A tyrosine, flanked in its loop by a serine and a tryptophan, is the landmark of a site on the cell wall hydrolase SleB domain-containing protein of Panagrolaimus. Its ring offers a flat face to nonpolar side chains, and its hydroxyl can form hydrogen bonds. The binder to be fitted to this protein is a helical minibinder of 65 residues. Every structure here is a prediction, and every verdict on binding is inferred from those predictions without measurement.

Target sequence: MPIYDVDDHDLDILRKTVFMEARGESADGQAAVVYVIVTRARLNKSYWGGSKIADVCLKPGQFECWNSSTNIDTQSQEYKNVENIVNDVIFYNEAFKEHDDGSDHYNNPDKEGYREWTNNCDKTKKIGGYQFYKTKPGF

Starting binder: MTIKEKYLEVLEKIKNDEKLKSIYEGLKANDVDKLSEAEIKHVLLEEAYTKEFTEVLYEVGLLKR

Computed backbone of the complex, before any changes:
């Protein structure tokens, strides 16, 4: 039973988003990014694009990967690995379920400059170079 | 000045700034009339990941130096 309202367009966009955001990260890191996206869809905020996964990924200004030219090799092993991770989270929700922790943001703190929004979040976990966050109640 | 008025002023200040085009499109896509004051602050602060946009937030008084 799918855990999310997901069609083929949602899956295509989700896989590409995770690939561009996290292609060099571990399986745990990639899965954690999937859970951020699905958490946003579950929370259904208009400023994150609503409840449809593709709209969450494509909401202008939310995922940096969509702000520039995209060139995705869907035949690559890296893409296929991401595809498998996305499929596991979306359709099985077992192997990576520890990452379903309410995180709704992440960044790479070693590469980020100004980050006023992190002051309104609680840190949840760090996986590789990515720090994950949950927005504090009251937003 | 209300928080909604600050949101609209931010949109006006950045609408022609090529460096902030992505932020502008994101903020323009929201229906500010349906956002609470807390949600407006969240949305504006979430975009404060660049120096250029953070300066706009200082200019409209959302952030204090």
């Amino acid at each position: 039973m799918p855990i999310y309202d997901v069609d083929d367009h949602d899956l295509d966009i989700l896989r590409k988003t995770v690939f561009m955001e996290a292609r060099g990260e571990s399986a745990d890191g990639q899965a954690a990014v999937v859970y951020v996206i699905v958490t946003r869809a579950r929370l259904n905020k208009s400023y994150w694009g609503g409840s449809k996964i593709a709209d969450v990924c494509l909401k202008p200004g939310q995922f940096e990967c969509w702000n520039s030219s995209t060139n995705i090799d869907t035949q690559s092993q890296e893409y296929k690995n991401v595809e498998n991770i996305v499929n596991d989270v979306i359709f099985y929700n077992e192997a990576f379920k520890e990452h379903d922790d309410g995180s709704d943001h992440y960044n790479n703190p070693d590469k980020e400059g100004y980050r006023e929004w992190t002051n309104n979040c609680d840190k949840t976990k760090k996986i590789g170079g990515y720090q994950f966050y949950k927005t504090k109640p009251g937003f | 000045m209300t928080i909604k008025e600050k949101y609209l002023e931010v949109l006006e200040k950045i609408k022609n700034d090529e460096k902030l085009k992505s932020i502008y499109e994101g903020l323009k896509a929201n229906d500010v009339d349906k956002l609470s004051e807390a949600e407006i602050k969240h949305v504006l602060l979430e975009e404060a990941y660049t120096k250029e946009f953070t300066e706009v937030l200082y200019e409209v008084g959302l952030l204090k130096r």

Each mutant is compared with its parent, the best design up to that point, and replacements are always made in the binder. The starting design cannot be placed on the target with any certainty.

Replacing Leu35 with Arg and His42 with Asp is predicted to be deleterious. The changes put a positive charge in a loop and a negative one in helix 3. Neither parent nor mutant docks reliably, so no contact explains the difference. The starting design remains the parent.

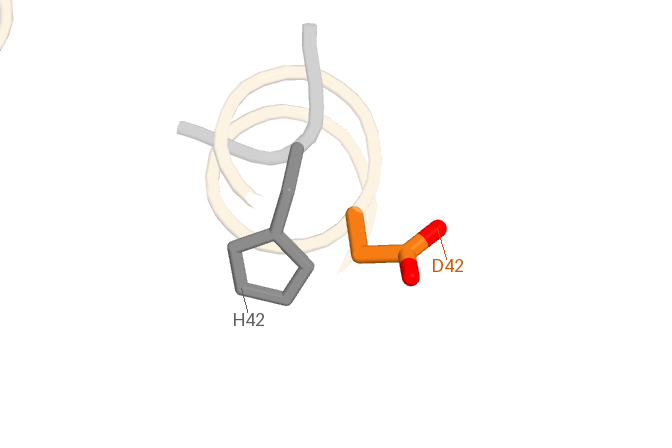
His42 to Asp, with no target residue near enough to draw; close-ups show the old side chain in gray, the new in orange and target residues in blue. Only one of the repeated predictions is pictured each time, with dashes for its possible hydrogen bonds; the text goes by what most predictions agree on, which may be fewer bonds.

Leu20 to Asn is predicted to be neutral. A nonpolar loop residue becomes a polar one of similar size, but the binder's position stays uncertain, and the replacement is not kept.

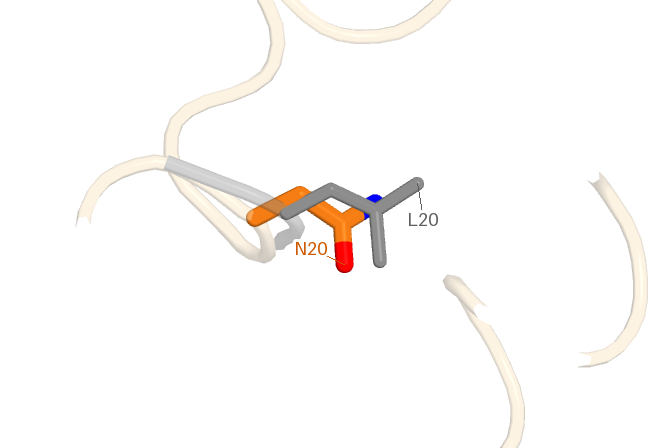
Leu20 to Asn, with no target residue within drawing range.

The mutant combining Gly26 to Phe with His42 to Glu is inferior by the score. Helix 2 gains a bulky ring and helix 3 an acid, still without a dependable docking. Both mutants with an acid at position 42 fare worse, though each has a second replacement that could be responsible.

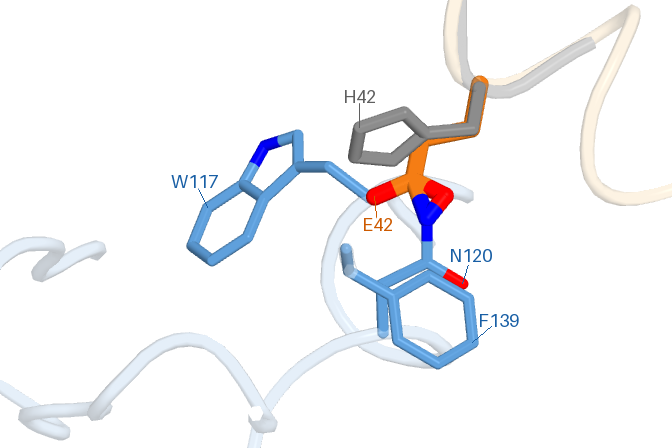
His42 to Glu near the target's Trp117, Asn120 and Phe139, with the old binder overlaid on the new pose.

Ser22 to Ile, together with Ala38 to Gly, is predicted to strengthen binding. The binder now takes up a definite position. Ile22, in helix 2, rests against the target's Pro60 and Asn67, while Gly38, in helix 3, grazes its Gly138 and Phe139. A branched hydrocarbon suits a proline ring, and glycine may let the helix approach more closely, but the two effects cannot be separated. This mutant becomes the parent.

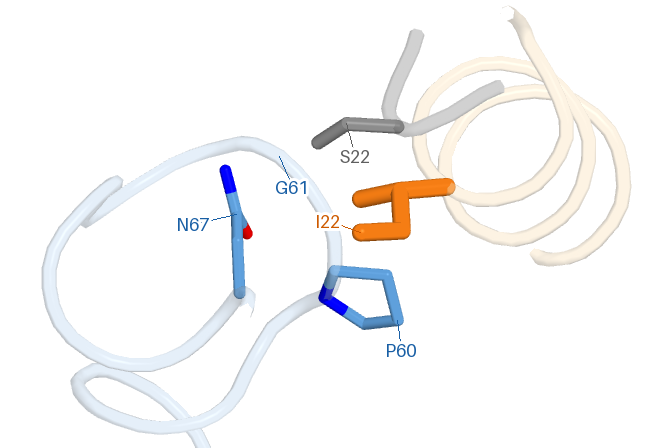
Ser22 to Ile beside the target's Pro60, Gly61 and Asn67.

Changing Ile22 to Val and Thr54 to Ile is neutral in the prediction. Valine still reaches the target's Pro60 and Asn67, so a smaller branched side chain appears sufficient. Position 54, in helix 4, has no lasting contact in either form. Elsewhere, the binder's Glu46 gains a hydrogen bond to the target's Trp48, and its Asp31 loses a backbone hydrogen bond with the target's Ser46. The parent is retained.

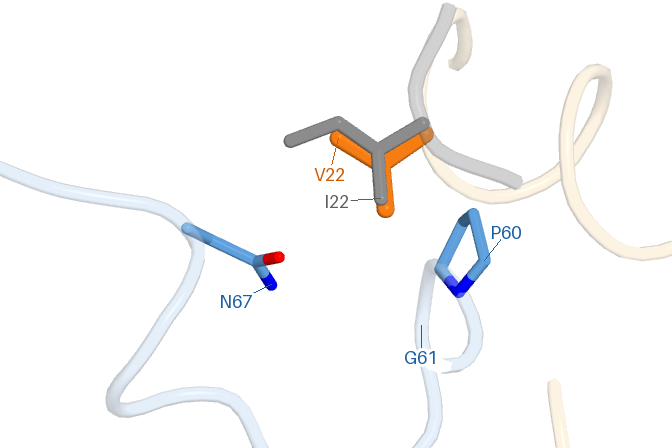
Ile22 to Val beside the target's Pro60, Gly61 and Asn67.

Ile22 to Gln with Leu45 to Lys is predicted to weaken binding. In the parent, Ile22 covers the target's Pro60 and Asn67, and Leu45, in helix 3, lies against its Glu116 and Trp117. The mutant has no reliable placement. Glutamine may be a poor partner for proline, or lysine may fit badly despite the nearby acid. Neither is kept.

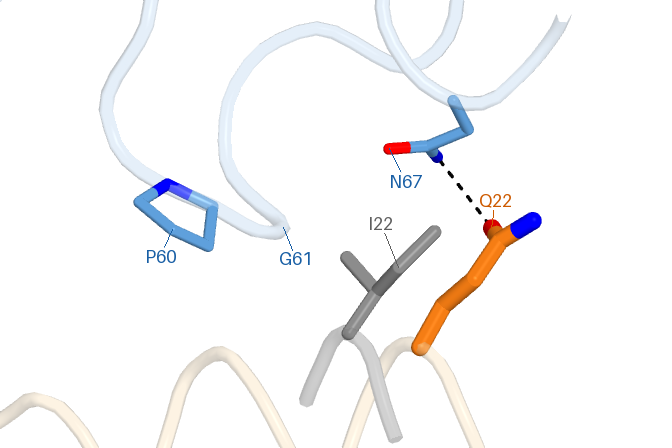
Ile22 to Gln beside the target's Pro60, Gly61 and Asn67.

The pair Gly38 to Ser and Val43 to Tyr is inferior by the score. Both enlarge helix 3 residues that face the target: Gly38 skims its Gly138 and Phe139, and Val43 leans on its Tyr47. The docking becomes uncertain, possibly through crowding at either position, and the parent stands.

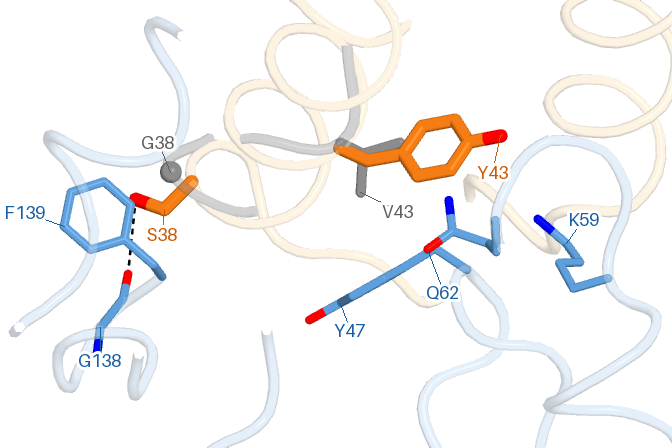
Val43 to Tyr and Gly38 to Ser, with the target's Tyr47, Lys59, Gln62, Gly138 and Phe139.

Gly38 to Trp plus Glu39 to Met is predicted to be strongly deleterious. The parent's Glu39, in helix 3, forms a salt bridge with the target's Lys45, hydrogen-bonds to its Tyr47, and lies against that ring and Phe139. Methionine cannot supply the charge, and tryptophan adds great bulk next door. Either could explain why the mutant no longer docks convincingly, and it is discarded.

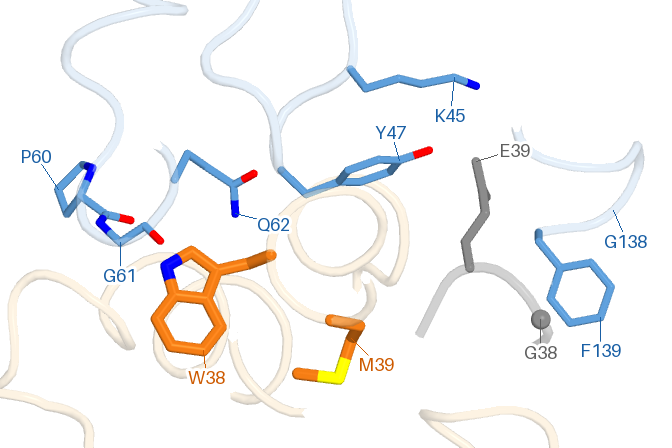
Glu39 to Met and Gly38 to Trp, overlaid on the parent's pose, with target residues including Lys45, Tyr47, Gly138 and Phe139.

Leu35 to Arg, this time alone, is predicted to weaken binding greatly. From its loop, the leucine presses on the target's Tyr47; with arginine, the binder's position becomes doubtful. The ring seems to want a compact nonpolar neighbor here, a reading consistent with the earlier mutant carrying Arg35. Leucine stays.

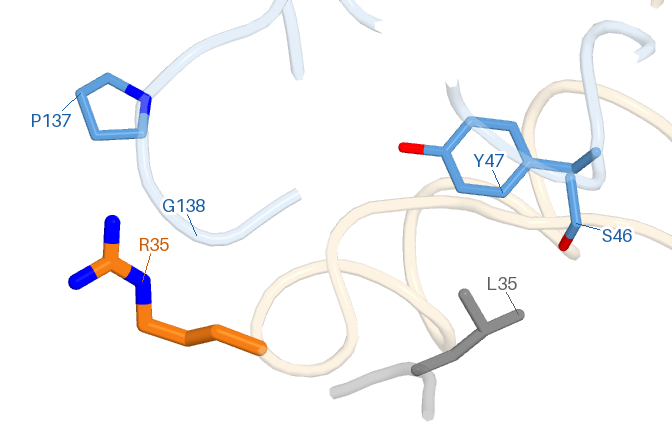
Leu35 to Arg, overlaid on the parent's pose, with the target's Ser46, Tyr47, Pro137 and Gly138.

Val32 to Ile is predicted to be beneficial. Neither side chain makes a persistent contact with the target from this loop. The binder's Glu46 gains a hydrogen bond to the target's Trp48, while its Glu39 stops lying against the Tyr47 ring. The same Glu46 bond appeared in a neutral mutant, so the contacts do not clearly explain the gain. Ile32 is carried forward.

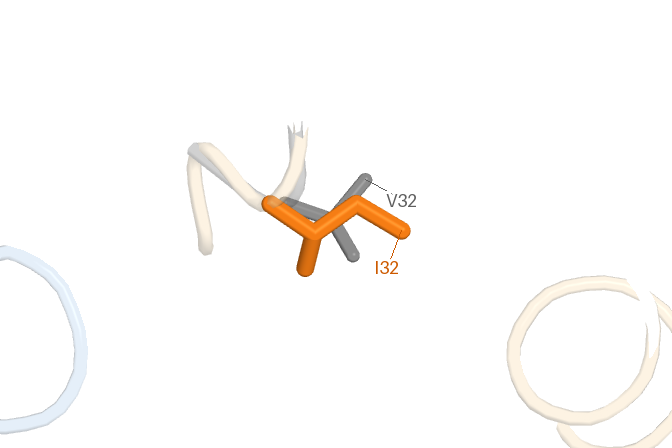
Val32 to Ile, with no target residue near enough to show.

With Gly26 to Met and Glu39 to Trp, the mutant is far inferior by the score. The backbone of Gly26 hydrogen-bonds to the target's Lys59, a close approach that a side chain might obstruct. Tryptophan at 39 cannot reproduce the salt bridge to the target's Lys45 and is much bulkier than the glutamate that bonded to its Tyr47. No trustworthy docking remains, and both replacements are dropped.

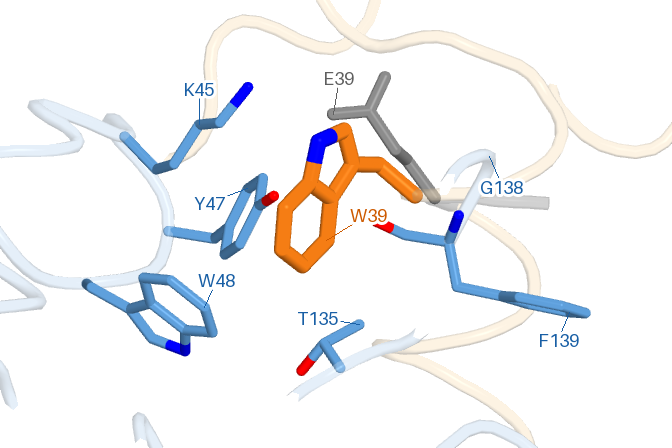
Glu39 to Trp, overlaid on the parent's pose, with target residues including Lys45, Tyr47, Trp48 and Phe139.

Tyr49 to Thr and Leu62 to Ile, both in loops, are together predicted to strengthen binding. Tyr49 only brushes the target's Gly61 and Arg115, and threonine keeps just the light touch on Arg115. Position 62 has no consistent contact before or after. The binder's Glu39, however, gains a hydrogen bond from its backbone to that of the target's Gly138, which may reflect a closer seating of helix 3. Both replacements enter the parent.

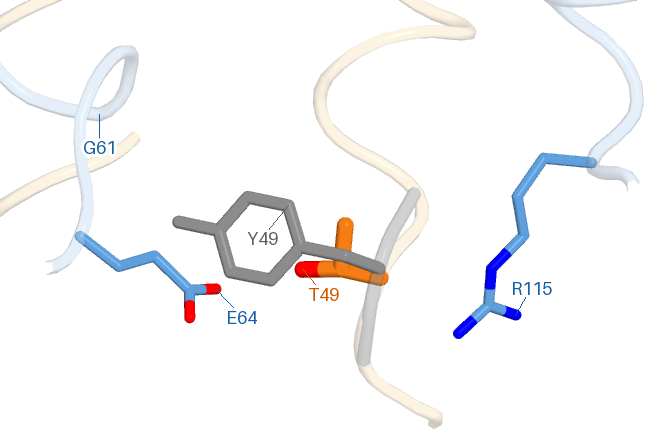
Tyr49 to Thr near the target's Gly61, Glu64 and Arg115.

Glu46 to Asp is predicted to be highly deleterious. From helix 3, the glutamate hydrogen-bonds to the target's Trp48 and His105 and lies against His105 and Trp117. Aspartate has the same charge but is one methylene shorter, and the binder loses its defined position. Reach evidently matters as well as charge, and glutamate is retained.

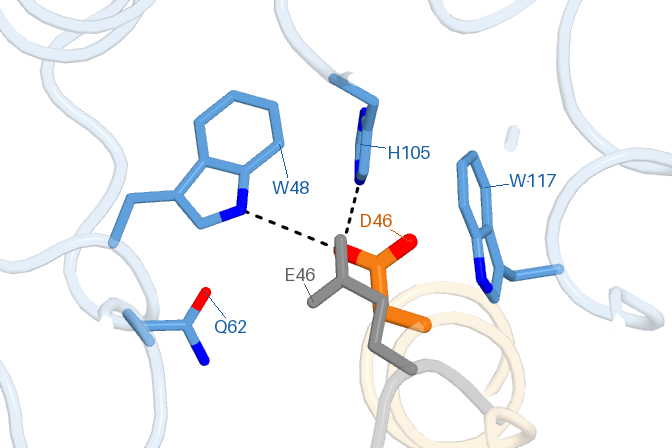
Glu46 to Asp among the target's Trp48, Gln62, His105 and Trp117.

Leu45 to Glu is superior by the score. Glutamate preserves the leucine's contacts with the target's Glu116 and Trp117 and adds a hydrogen bond to its Asn120. It also brings a negative charge close to Glu116, ordinarily a penalty, which the new bond appears to outweigh. This mutant is the new parent.

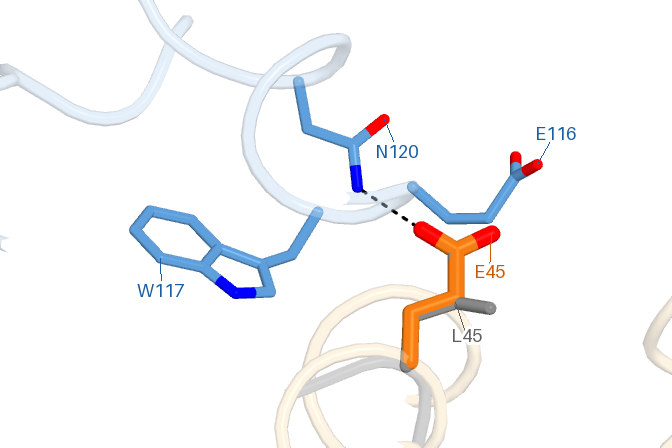
Leu45 to Glu beside the target's Glu116, Trp117 and Asn120.

Replacing Glu25 with Asp and Glu39 with His is predicted to weaken binding sharply. Position 25, in helix 2, touches the target's Pro60 either way. His39 keeps a hydrogen bond to the target's Tyr47, lies against Tyr47 and Phe139, and bonds to the Phe139 backbone, but the Lys45 salt bridge and the Gly138 backbone bond disappear. The binder's His42 also loses contact with Phe139. These losses point to position 39, although it is not changed alone. The parent is kept.

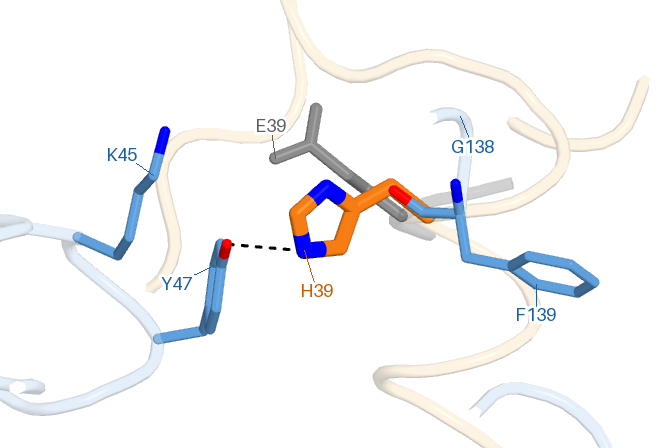
Glu39 to His with the target's Lys45, Tyr47, Gly138 and Phe139.

A large loss of binding is predicted for Glu45 to Tyr. The ring still meets the target's Glu116 and Trp117, and the clash of like charges is gone, but so is the hydrogen bond to Asn120. The binder's Glu39 loses its backbone bond to the target's Gly138, while its Glu46 gains bonds to the target's Trp48 and Gln62. Since leucine also lacks the Asn120 bond, the size of this loss may reflect the ring's bulk too. Glu45 stays.

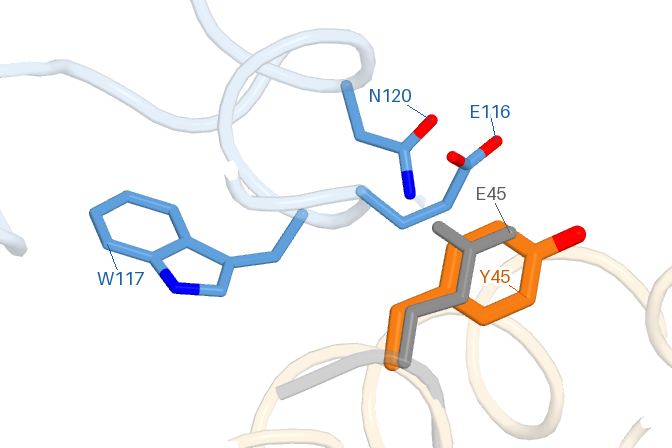
Glu45 to Tyr beside the target's Glu116, Trp117 and Asn120.

Glu9 to Lys with Glu47 to Ser is predicted to be beneficial. Position 9, in helix 1, has no stable contact with the target. Serine at 47, in helix 3, gives up the glutamate's hydrogen bond to the target's Gln62. The binder's Glu46 now bonds to Gln62 and Trp48, though it no longer lies against His105. This handover may help, but the same bonds arose in the unfavorable Tyr45 mutant, so they cannot be the whole explanation. Both replacements are kept.

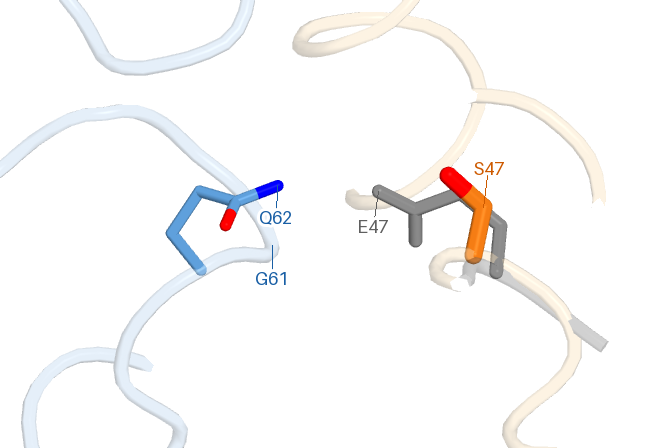
Glu47 to Ser near the target's Gly61 and Gln62.

This mutant is the best design overall, far superior to the start by the score and with a confidently predicted interface. It carries Lys9, Ile22, Ile32, Gly38, Glu45, Ser47, Thr49 and Ile62.

Final binder: MTIKEKYLKVLEKIKNDEKLKIIYEGLKANDIDKLSEGEIKHVLEESATTKEFTEVLYEVGILKR

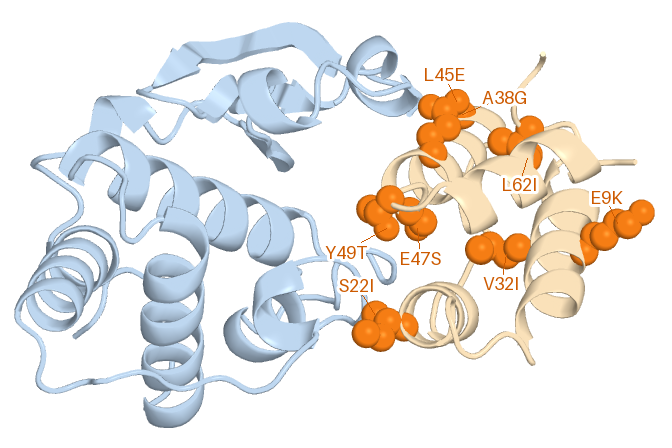
The final complex, with the target pale blue, the binder pale orange and side chains that differ from the start as orange spheres.

The predictions favor a binder whose helix 3 carries the interface with glutamates. Glu39 pairs with the target's Lys45 and Tyr47, Glu45 reaches its Asn120, and Glu46 bonds to its Trp48, Gln62 and His105. Among them, the binder's His42 bonds to the target's His105 and Asn120 and lies against Trp117 and Phe139. Compact nonpolar side chains suit the rest: leucine at 35 and valine at 43 against the target's Tyr47, and isoleucine or valine at 22 against its Pro60.

The clearest things to avoid, by these predictions, are arginine at 35, tyrosine at 45 and the shorter acid at 46. The evidence from paired replacements is less direct, but it favors keeping the charge at 39 and leaving the glycines at 26 and 38 without side chains.